User: How does a binder grip a site where greasy side chains lie among charged and polar ones? The target is a SnoaL-like domain protein from Thermaceae.

Target sequence: MNLPPQETLVRELFGAFAGHDLATLQILLSPAFVLHVPDHLPCAGSYRGWEGVLRFWREMAHQGKSALEAEIQRVLTGPDYAAVLANDHTEPGKSRVVYVLRLEEGRVAECWMHT

Starting 94-residue minibinder: MSELERVVENLLELFAEDESEEARRLSPEEKRAVARMAAEVILIILNEGPDLSDEQQEEILKGSAKNIAKRYGWRGIKRAAGEAFRRVRRRLRR

Co-folded model of the target and the binder:
């Protein structure tokens, strides 16, 4: 299978986050990476750099969930951004989640979670 | 000597104890590259994640070590990384 490079990046990113794989994240993320979680979620806030990634994992563990376990439905790519349409199948009503990723020199620099 | 270099050397000592065929396939240069990757993960966890529980820290280390072991075809990396992690954590918590 011959996926577009940015789609491969996104799928590796989600796998690395779900698997607590810092080694891979060091390859995929900008050192200045920021994750933004919307205000209506329990772990709302901005998670910056490596302290941010580790803190995000701590907060997700407190919620009893692994990070980014949502099922990717579609990856829409552009030169500087990607949008990830995903579903969370853990709830009866199924939740749709959109992640917007800003890409910088082949790395993920920011991620906005929208639910 | 920097803390990163110290952890790399600790890992190389542990790597040298592994006489498996998987370990022998790797050149000294490849082993140093692996040690550097593992050392960076160890130090990120300990320096940037002080509020993580010991269990959470070990889970994160395992995730990285599993990927490195798969990439290099060397399962012994997981045991060595775990031992090096515990040694460094003990030293830094004194």
């Amino acid at each position: 299978m011959n996926l577009p490079p940015q789609e491969t990046l996104v799928r590796e990113l989600f796998g690395a986050f779900a698997g607590h794989d810092l080694a891979t994240l060091q390859i995929l993320l900008s050192p200045a990476f920021v994750l933004h979680v919307p205000d209506h979620l329990p772990c709302a806030g901005s998670y910056r750099g490596w302290e941010g990634v580790l803190r995000f994992w701590r907060e997700m563990a407190h919620q009893g969930k692994s990070a980014l376990e949502a099922e990717i439905q579609r990856v829409l790519t552009g030169p500087d951004y990607a949008a990830v349409l995903a579903n969370d199948h853990t709830e009866p009503g199924k939740s749709r989640v959109v992640y917007v990723l800003r890409l910088e020199e082949g790395r993920v620099a920011e991620c906005w979670m929208h639910t | 000597m920097s803390e990163l270099e110290r952890v790399v050397e600790n890992l190389l000592e542990l790597f040298a104890e592994d006489e498996s065929e998987e370990a022998r396939r790797l050149s000294p240069e490849e082993k140093r590259a692996v040690a550097r990757m593992a050392a960076e993960v160890i130090l990120i966890i300990l320096n940037e994640g002080p509020d993580l529980s010991d269990e959470q820290q070990e889970e994160i280390l395992k995730g990285s070590a599993k990927n490195i072991a798969k990439r290099y075809g060397w399962r012994g990396i997981k045991r060595a990384a775990g031992e090096a992690f515990r040694r460094v954590r003990r030293r830094l918590r004194r």

Expert: It has to cover the target's Leu22, Ala23, Trp50, Leu54 and Trp57 while accommodating its His20, Asp21, Gln26 and Arg58. The binder approaches with its third and fourth helices and the loop between them. Every structure and outcome here is computed, plausible but unverified by experiment. Each trial changes the best binder so far, called the template.

User: The first trial changes glutamate 40 to asparagine, in helix 3, where the glutamate grazes the target's Gln26. Does the binder bind better?

Expert: Yes, it is predicted to, and this becomes the template. Asn40 still only grazes Gln26, but elsewhere the binder's Met37 meets the target's Ala23, Arg71 hydrogen-bonds to its Thr24, and Ser64 trades a backbone bond at Ala23 for one at His20. Any benefit seems indirect.

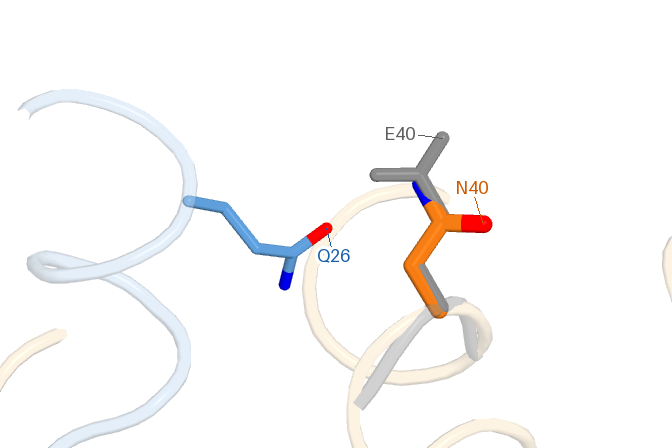
Glutamate 40 to asparagine beside Gln26, with the old side chain gray, the new orange and the target blue. In every panel, a dashed line is a polar contact in that particular model; the text goes by what most predictions agree on, which may be fewer bonds.

User: Glutamate 59, in helix 4, rests against the target's His20. Following glutamate 59 to glutamine, how does the binder compare?

Expert: Predicted binding is comparable, so the template stays. Glutamine keeps the contact, suggesting that the charge is dispensable.

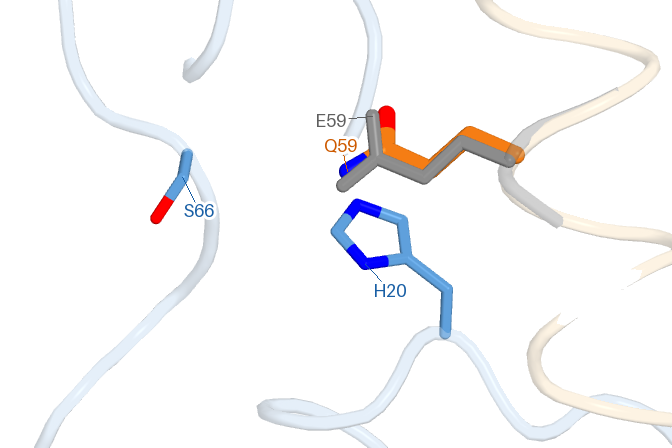
Glutamate 59 to glutamine, with target His20 and Ser66.

User: Do glutamate 59 to tyrosine and isoleucine 68 to valine strengthen binding? The old residues touch the target's His20 and Ala23, respectively.

Expert: No, predicted binding gets far weaker. The binder shifts: Tyr59 lies against the target's Leu85, Arg96, Val98 and Thr115, while Val68 has no steady partner. Either the bulky ring or the shortened side chain could be responsible.

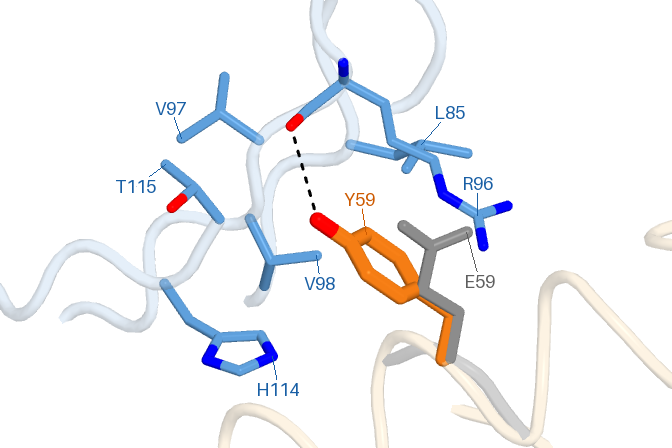
Glutamate 59 to tyrosine near target Leu85, Arg96, Val98 and Thr115, with the old binder laid onto the new pose.

User: Valine 41, in helix 3, covers the target's Leu22 and Ala23. With valine 41 to threonine, is binding less or more avid?

Expert: About equally avid in the model, so the template stands. The similarly shaped threonine keeps Leu22 and hydrogen-bonds to the target's Gln26, perhaps offsetting the lost packing on Ala23.

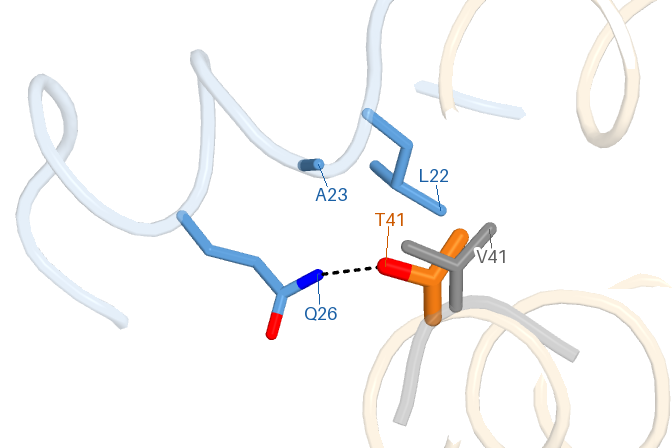
Valine 41 to threonine, with target Leu22, Ala23 and Gln26.

User: Isoleucine 45 touches the target's Leu22, and the loop's aspartate 51 forms a salt bridge with its Arg58. Is binding better with isoleucine 45 to threonine and aspartate 51 to glutamate?

Expert: No, it is predicted to be worse. Glu51 preserves the salt bridge, whereas Thr45 hardly reaches Leu22. Lost hydrophobic cover is a plausible cause, though the changes are not separated.

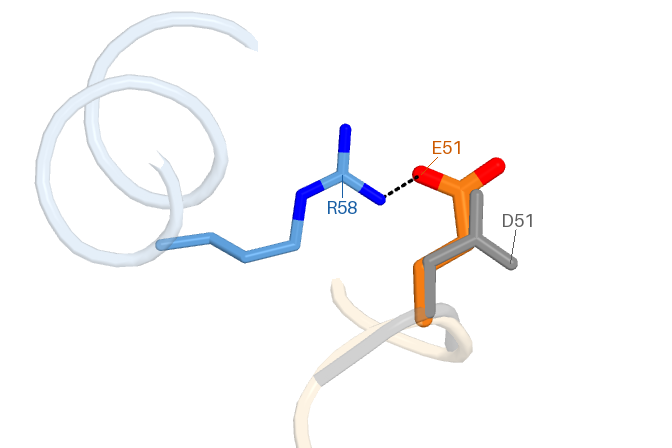
Aspartate 51 to glutamate, with target Arg58.

User: The loop's leucine 52 lies on the target's Leu54 and Arg58, and asparagine 67 hydrogen-bonds to its Asp21. How do leucine 52 to valine and asparagine 67 to aspartate compare?

Expert: Predicted binding is far worse, with no reliable placement of the binder. Valine has less reach, and aspartate would face another acid, so either could hurt.

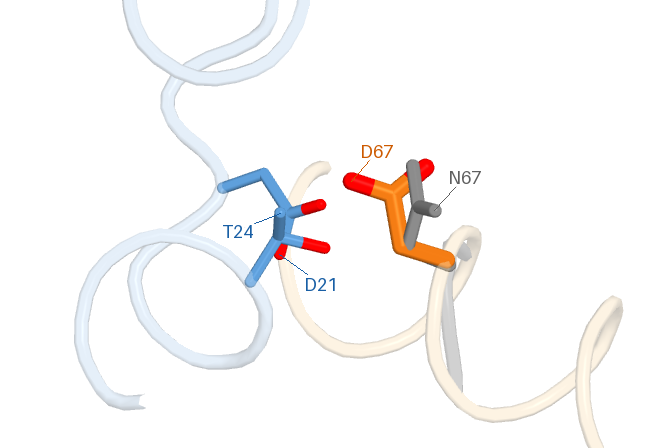
Asparagine 67 to aspartate near target Asp21 and Thr24, with the variant laid onto the earlier pose.

User: The binder's own alanine 23, in helix 2, has no steady target contact, and its glutamine 56 brushes the target's Arg58 and Ala61. Do alanine 23 to phenylalanine and glutamine 56 to glutamate strengthen binding?

Expert: No, it is expected to weaken greatly. Phe23 finds no partner, and Glu56 only skims the target's Arg58 and His62. These contacts don't explain the loss.

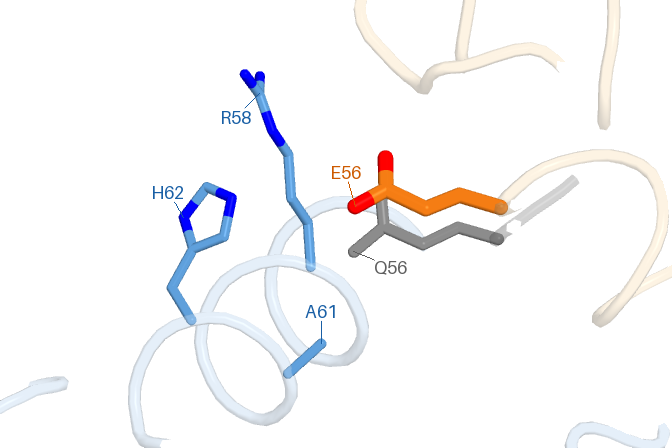
Glutamine 56 to glutamate, with target Arg58, Ala61 and His62.

User: Methionine 37 and valine 41 both touch the target's Ala23, and the valine also its Leu22. Do methionine 37 to glutamate and valine 41 to asparagine make binding less or more avid?

Expert: Far less avid by prediction, and the binder's position becomes uncertain. Together they put polar groups over a hydrophobic patch, which probably costs hydration without repaying it.

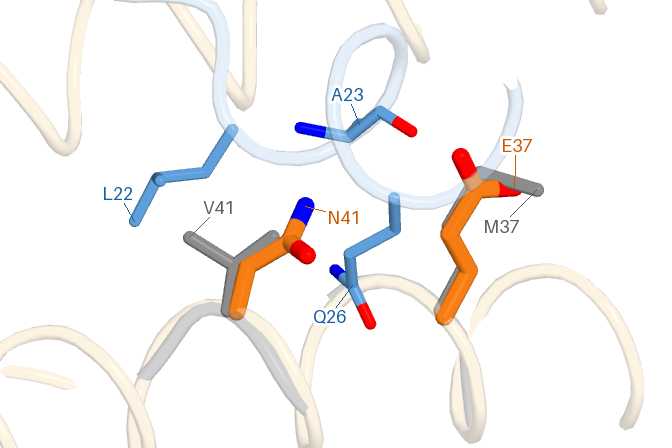
Valine 41 to asparagine and methionine 37 to glutamate near target Leu22, Ala23 and Gln26, with the variant laid onto the earlier pose.

User: Does methionine 37 to leucine, at that same contact with the target's Ala23, improve binding?

Expert: No, the prediction is about the same, and the template stays. Leucine also covers Ala23, so either hydrophobic residue seems adequate. The binder's Arg71 loses its bond to the target's Thr24 without evident cost.

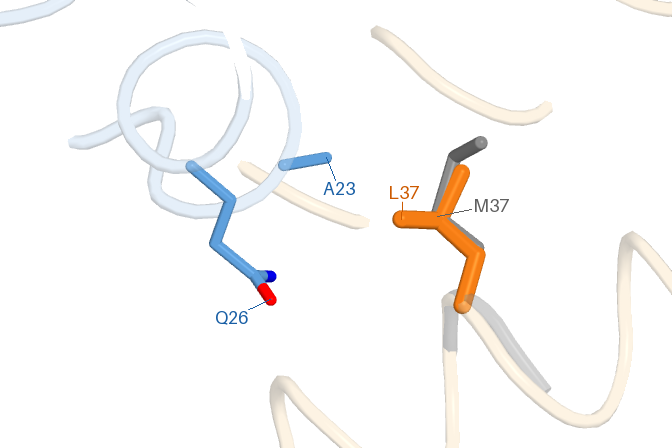
Methionine 37 to leucine, with target Ala23 and Gln26.

User: How does glutamine 56 to aspartate compare? The glutamine, in helix 4, only skirts the target's Arg58 and Ala61.

Expert: Predicted binding is far worse. Asp56 barely reaches Arg58, and the binder's Asp51 loses its salt bridge there. Both variants with an acid at 56 fare badly, so extra negative charge may be unwelcome despite the nearby arginine.

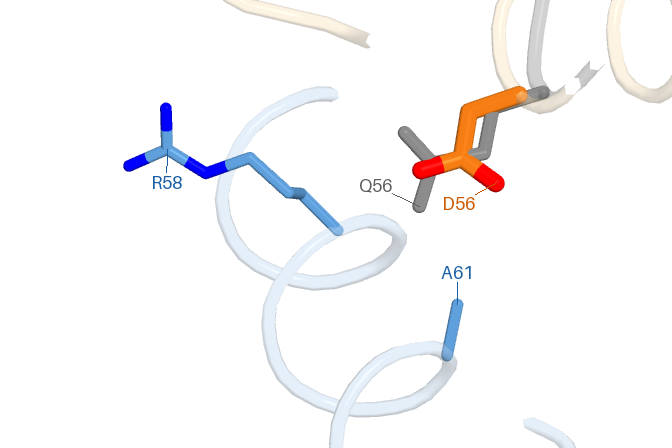
Glutamine 56 to aspartate, with target Arg58 and Ala61.

User: Arginine 71, in helix 4, hydrogen-bonds to the target's Thr24. Does arginine 71 to glutamate strengthen binding?

Expert: No, modelled binding gets far weaker, with no convincing pose. That bond looks dispensable, so the reversed charge or shorter reach may matter more.

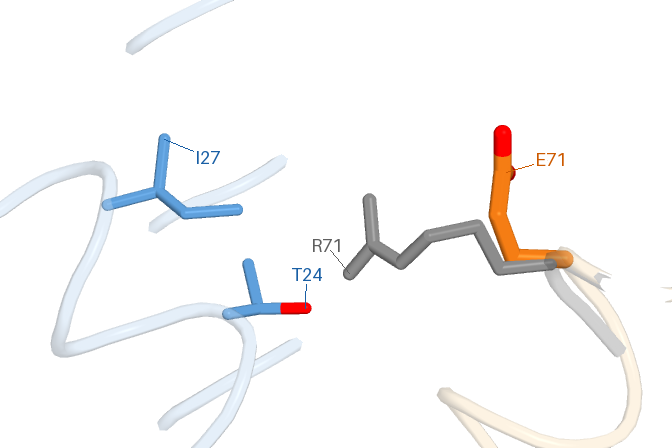
Arginine 71 to glutamate near target Thr24 and Ile27, with the variant laid onto the earlier pose.

User: Serine 64, in helix 4, hydrogen-bonds to the target's backbone at His20 and Leu22. Is the serine 64 to leucine variant less or more avid?

Expert: Far less avid, the model predicts. The binder sits differently, and Leu64 has no lasting contact. Leucine lacks the hydroxyl and is probably too large for so close an approach.

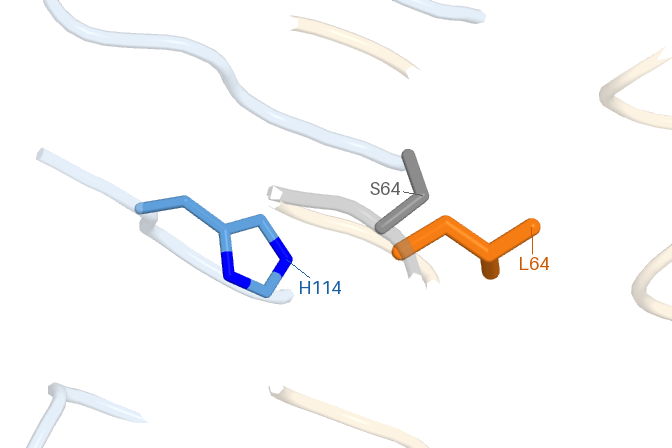
Serine 64 to leucine near target His114, with the old binder laid onto the new pose.

User: Isoleucine 45 touches the target's Leu22, while isoleucine 60 nestles among its His20, Leu22, Leu54 and Trp57. Is binding better with isoleucine 45 to threonine and isoleucine 60 to tyrosine?

Expert: No, it is predicted to be far worse. In a different pose, Thr45 loses contact, and Tyr60 hydrogen-bonds to His20 and lies against the target's Ala61, Ser66 and Ala67. The ring may not fit the isoleucine's niche, though Thr45 could contribute.

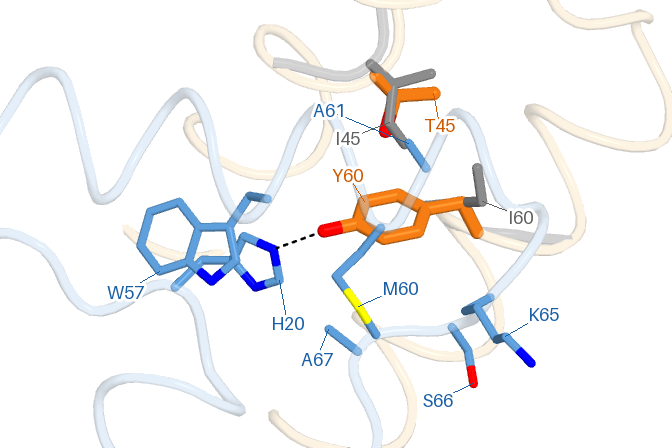
Isoleucine 60 to tyrosine and isoleucine 45 to threonine, with target His20, Trp57, Ala61 and Ser66 and the old binder laid onto the new pose.

User: Following arginine 71 to valine, again at the bond to the target's Thr24, how does the binder compare?

Expert: Its computed binding is far worse, and no dependable pose emerges. Valine is neutral, so repulsion alone cannot explain this position. Arginine's length or positive charge probably helps.

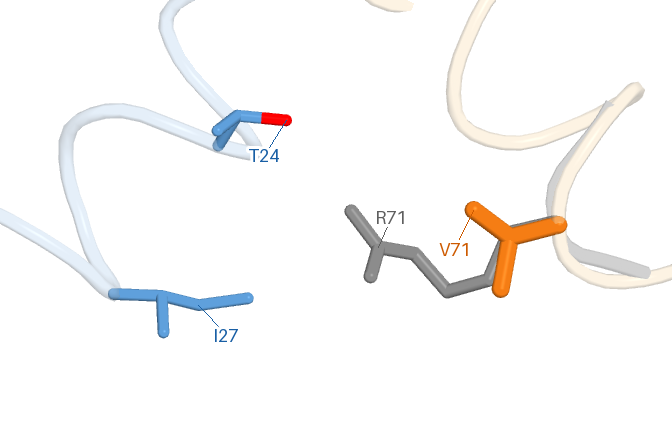
Arginine 71 to valine near target Thr24 and Ile27, with the variant laid onto the earlier pose.

User: Isoleucine 44, in helix 3, touches the target's Leu22, Gln26 and Trp50, and asparagine 67 bonds to its Asp21. Do isoleucine 44 to threonine and asparagine 67 to glycine strengthen binding?

Expert: Yes, predicted binding strengthens, and both changes join Asn40 in the template. Thr44 keeps Leu22 and Trp50 and hydrogen-bonds to Gln26, while Gly67 gives up the Asp21 bond. The binder's Ser64 settles against the target's Ala23, and Arg71 moves onto its Ile27. Threonine may suit this half-polar edge and glycine may make room, but neither can be credited alone.

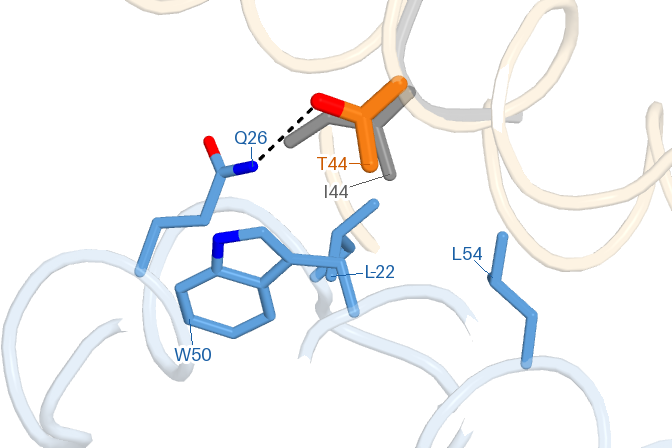
Isoleucine 44 to threonine, with target Leu22, Gln26, Trp50 and Leu54.

User: Aspartate 51 pairs with the target's Arg58, and arginine 71 now lies on its Ile27. Do aspartate 51 to serine and arginine 71 to alanine make binding less or more avid?

Expert: Less avid, by prediction. The salt bridge goes and Ala71 has no steady partner; either loss may count. The binder's Pro50 gains packing on the target's Leu54, Arg55 and Arg58, apparently too little to compensate.

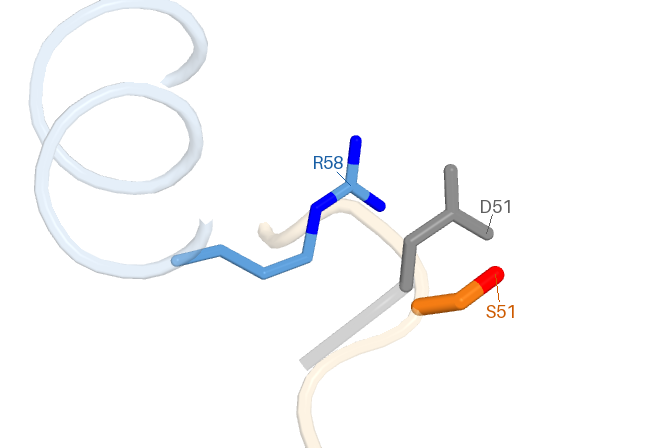
Aspartate 51 to serine, with target Arg58.

User: Glutamate 59 touches the target's His20, and glycine 63 just skims its Gly19, His20 and Asp21. Is binding better with glutamate 59 to phenylalanine and glycine 63 to valine?

Expert: No, the prediction is far worse, without a settled pose. Both add bulk where helix 4 passes the target's loop, so crowding is plausible.

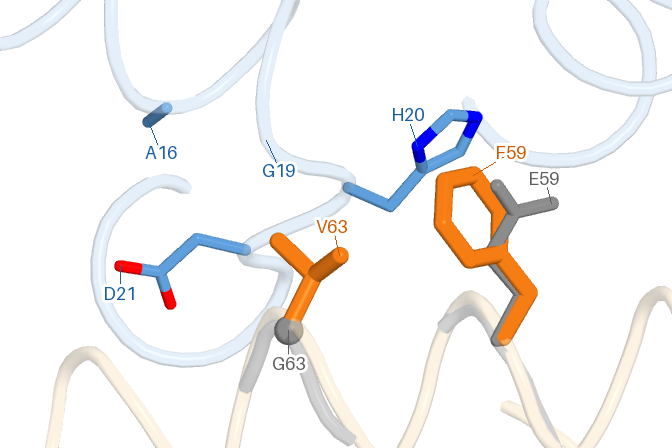
Glycine 63 to valine and glutamate 59 to phenylalanine near target Gly19, His20 and Asp21, with the variant laid onto the earlier pose.

User: Asparagine 40 grazes the target's Gln26, and lysine 78, in helix 5, has no steady contact. How do asparagine 40 to glutamate and lysine 78 to leucine compare?

Expert: Predicted binding is comparable, so the template stays. Glu40 also grazes Gln26, and Leu78 stays clear. Asparagine's earlier advantage may depend on context, or Leu78 may mask its loss.

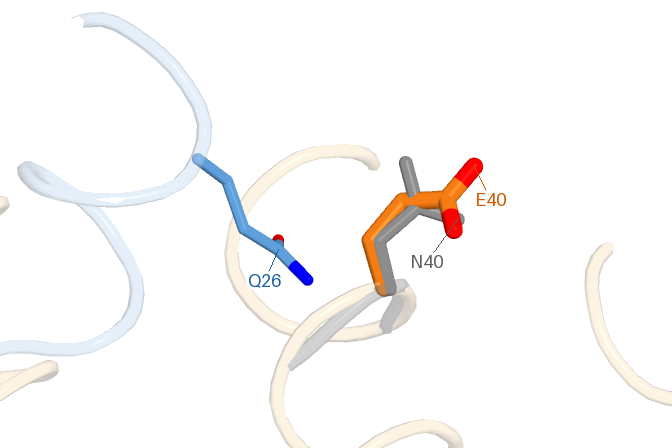
Asparagine 40 to glutamate, with target Gln26.

User: Leucine 52 covers the target's Leu54 and Arg58, and arginine 71 its Ile27. Do leucine 52 to isoleucine and arginine 71 to aspartate strengthen binding?

Expert: No, it is expected to become far weaker, with no trustworthy pose. This matches the other replacements of Arg71, though isoleucine's different branching may also hurt.

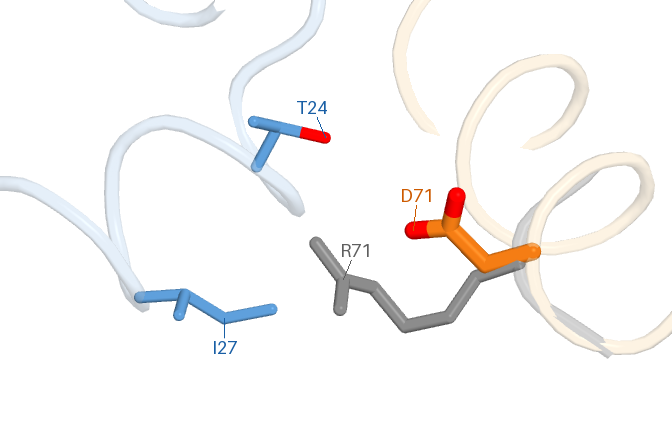
Arginine 71 to aspartate near target Thr24 and Ile27, with the variant laid onto the earlier pose.

User: Which design is best overall?

Expert: The one combining glutamate 40 to asparagine, isoleucine 44 to threonine and asparagine 67 to glycine. It is predicted to bind far better than the start, with a confidently modelled interface.

Final sequence: MSELERVVENLLELFAEDESEEARRLSPEEKRAVARMAANVILTILNEGPDLSDEQQEEILKGSAKGIAKRYGWRGIKRAAGEAFRRVRRRLRR

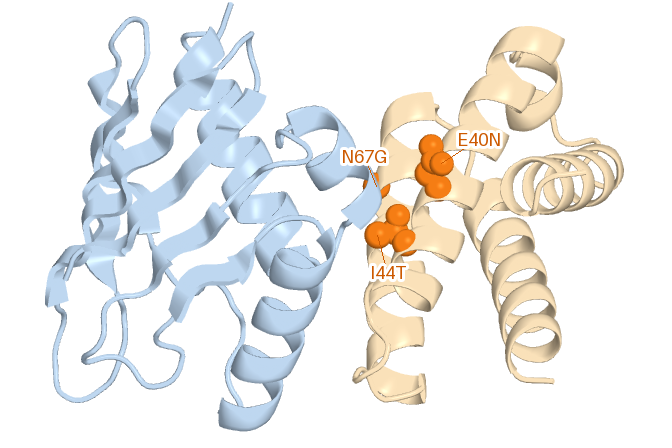
The whole final complex, target pale blue and binder pale orange, with side chains that differ from the start as orange spheres.

User: What does this target want from a binder?

Expert: The predictions favor moderately sized hydrophobic side chains over the target's Leu22, Ala23, Leu54 and Trp57, supplied by the binder's Met37 or Leu37, Val41, Leu52, Ile60 and Ile68. Threonine is tolerated at 41, and Thr44, paired with Gly67, suits the edge by the target's Gln26 and Trp50. They also favor a small Ser64 bonding to the target's backbone, an acid at 51 facing its Arg58, and the long, positive Arg71 by its Thr24 and Ile27.

They disfavor acids at binder position 56, replacing Arg71, and leucine at 64. Judging only from paired changes, they also discourage bulk at 59, 60 and 63, threonine at 45, and making both 37 and 41 polar.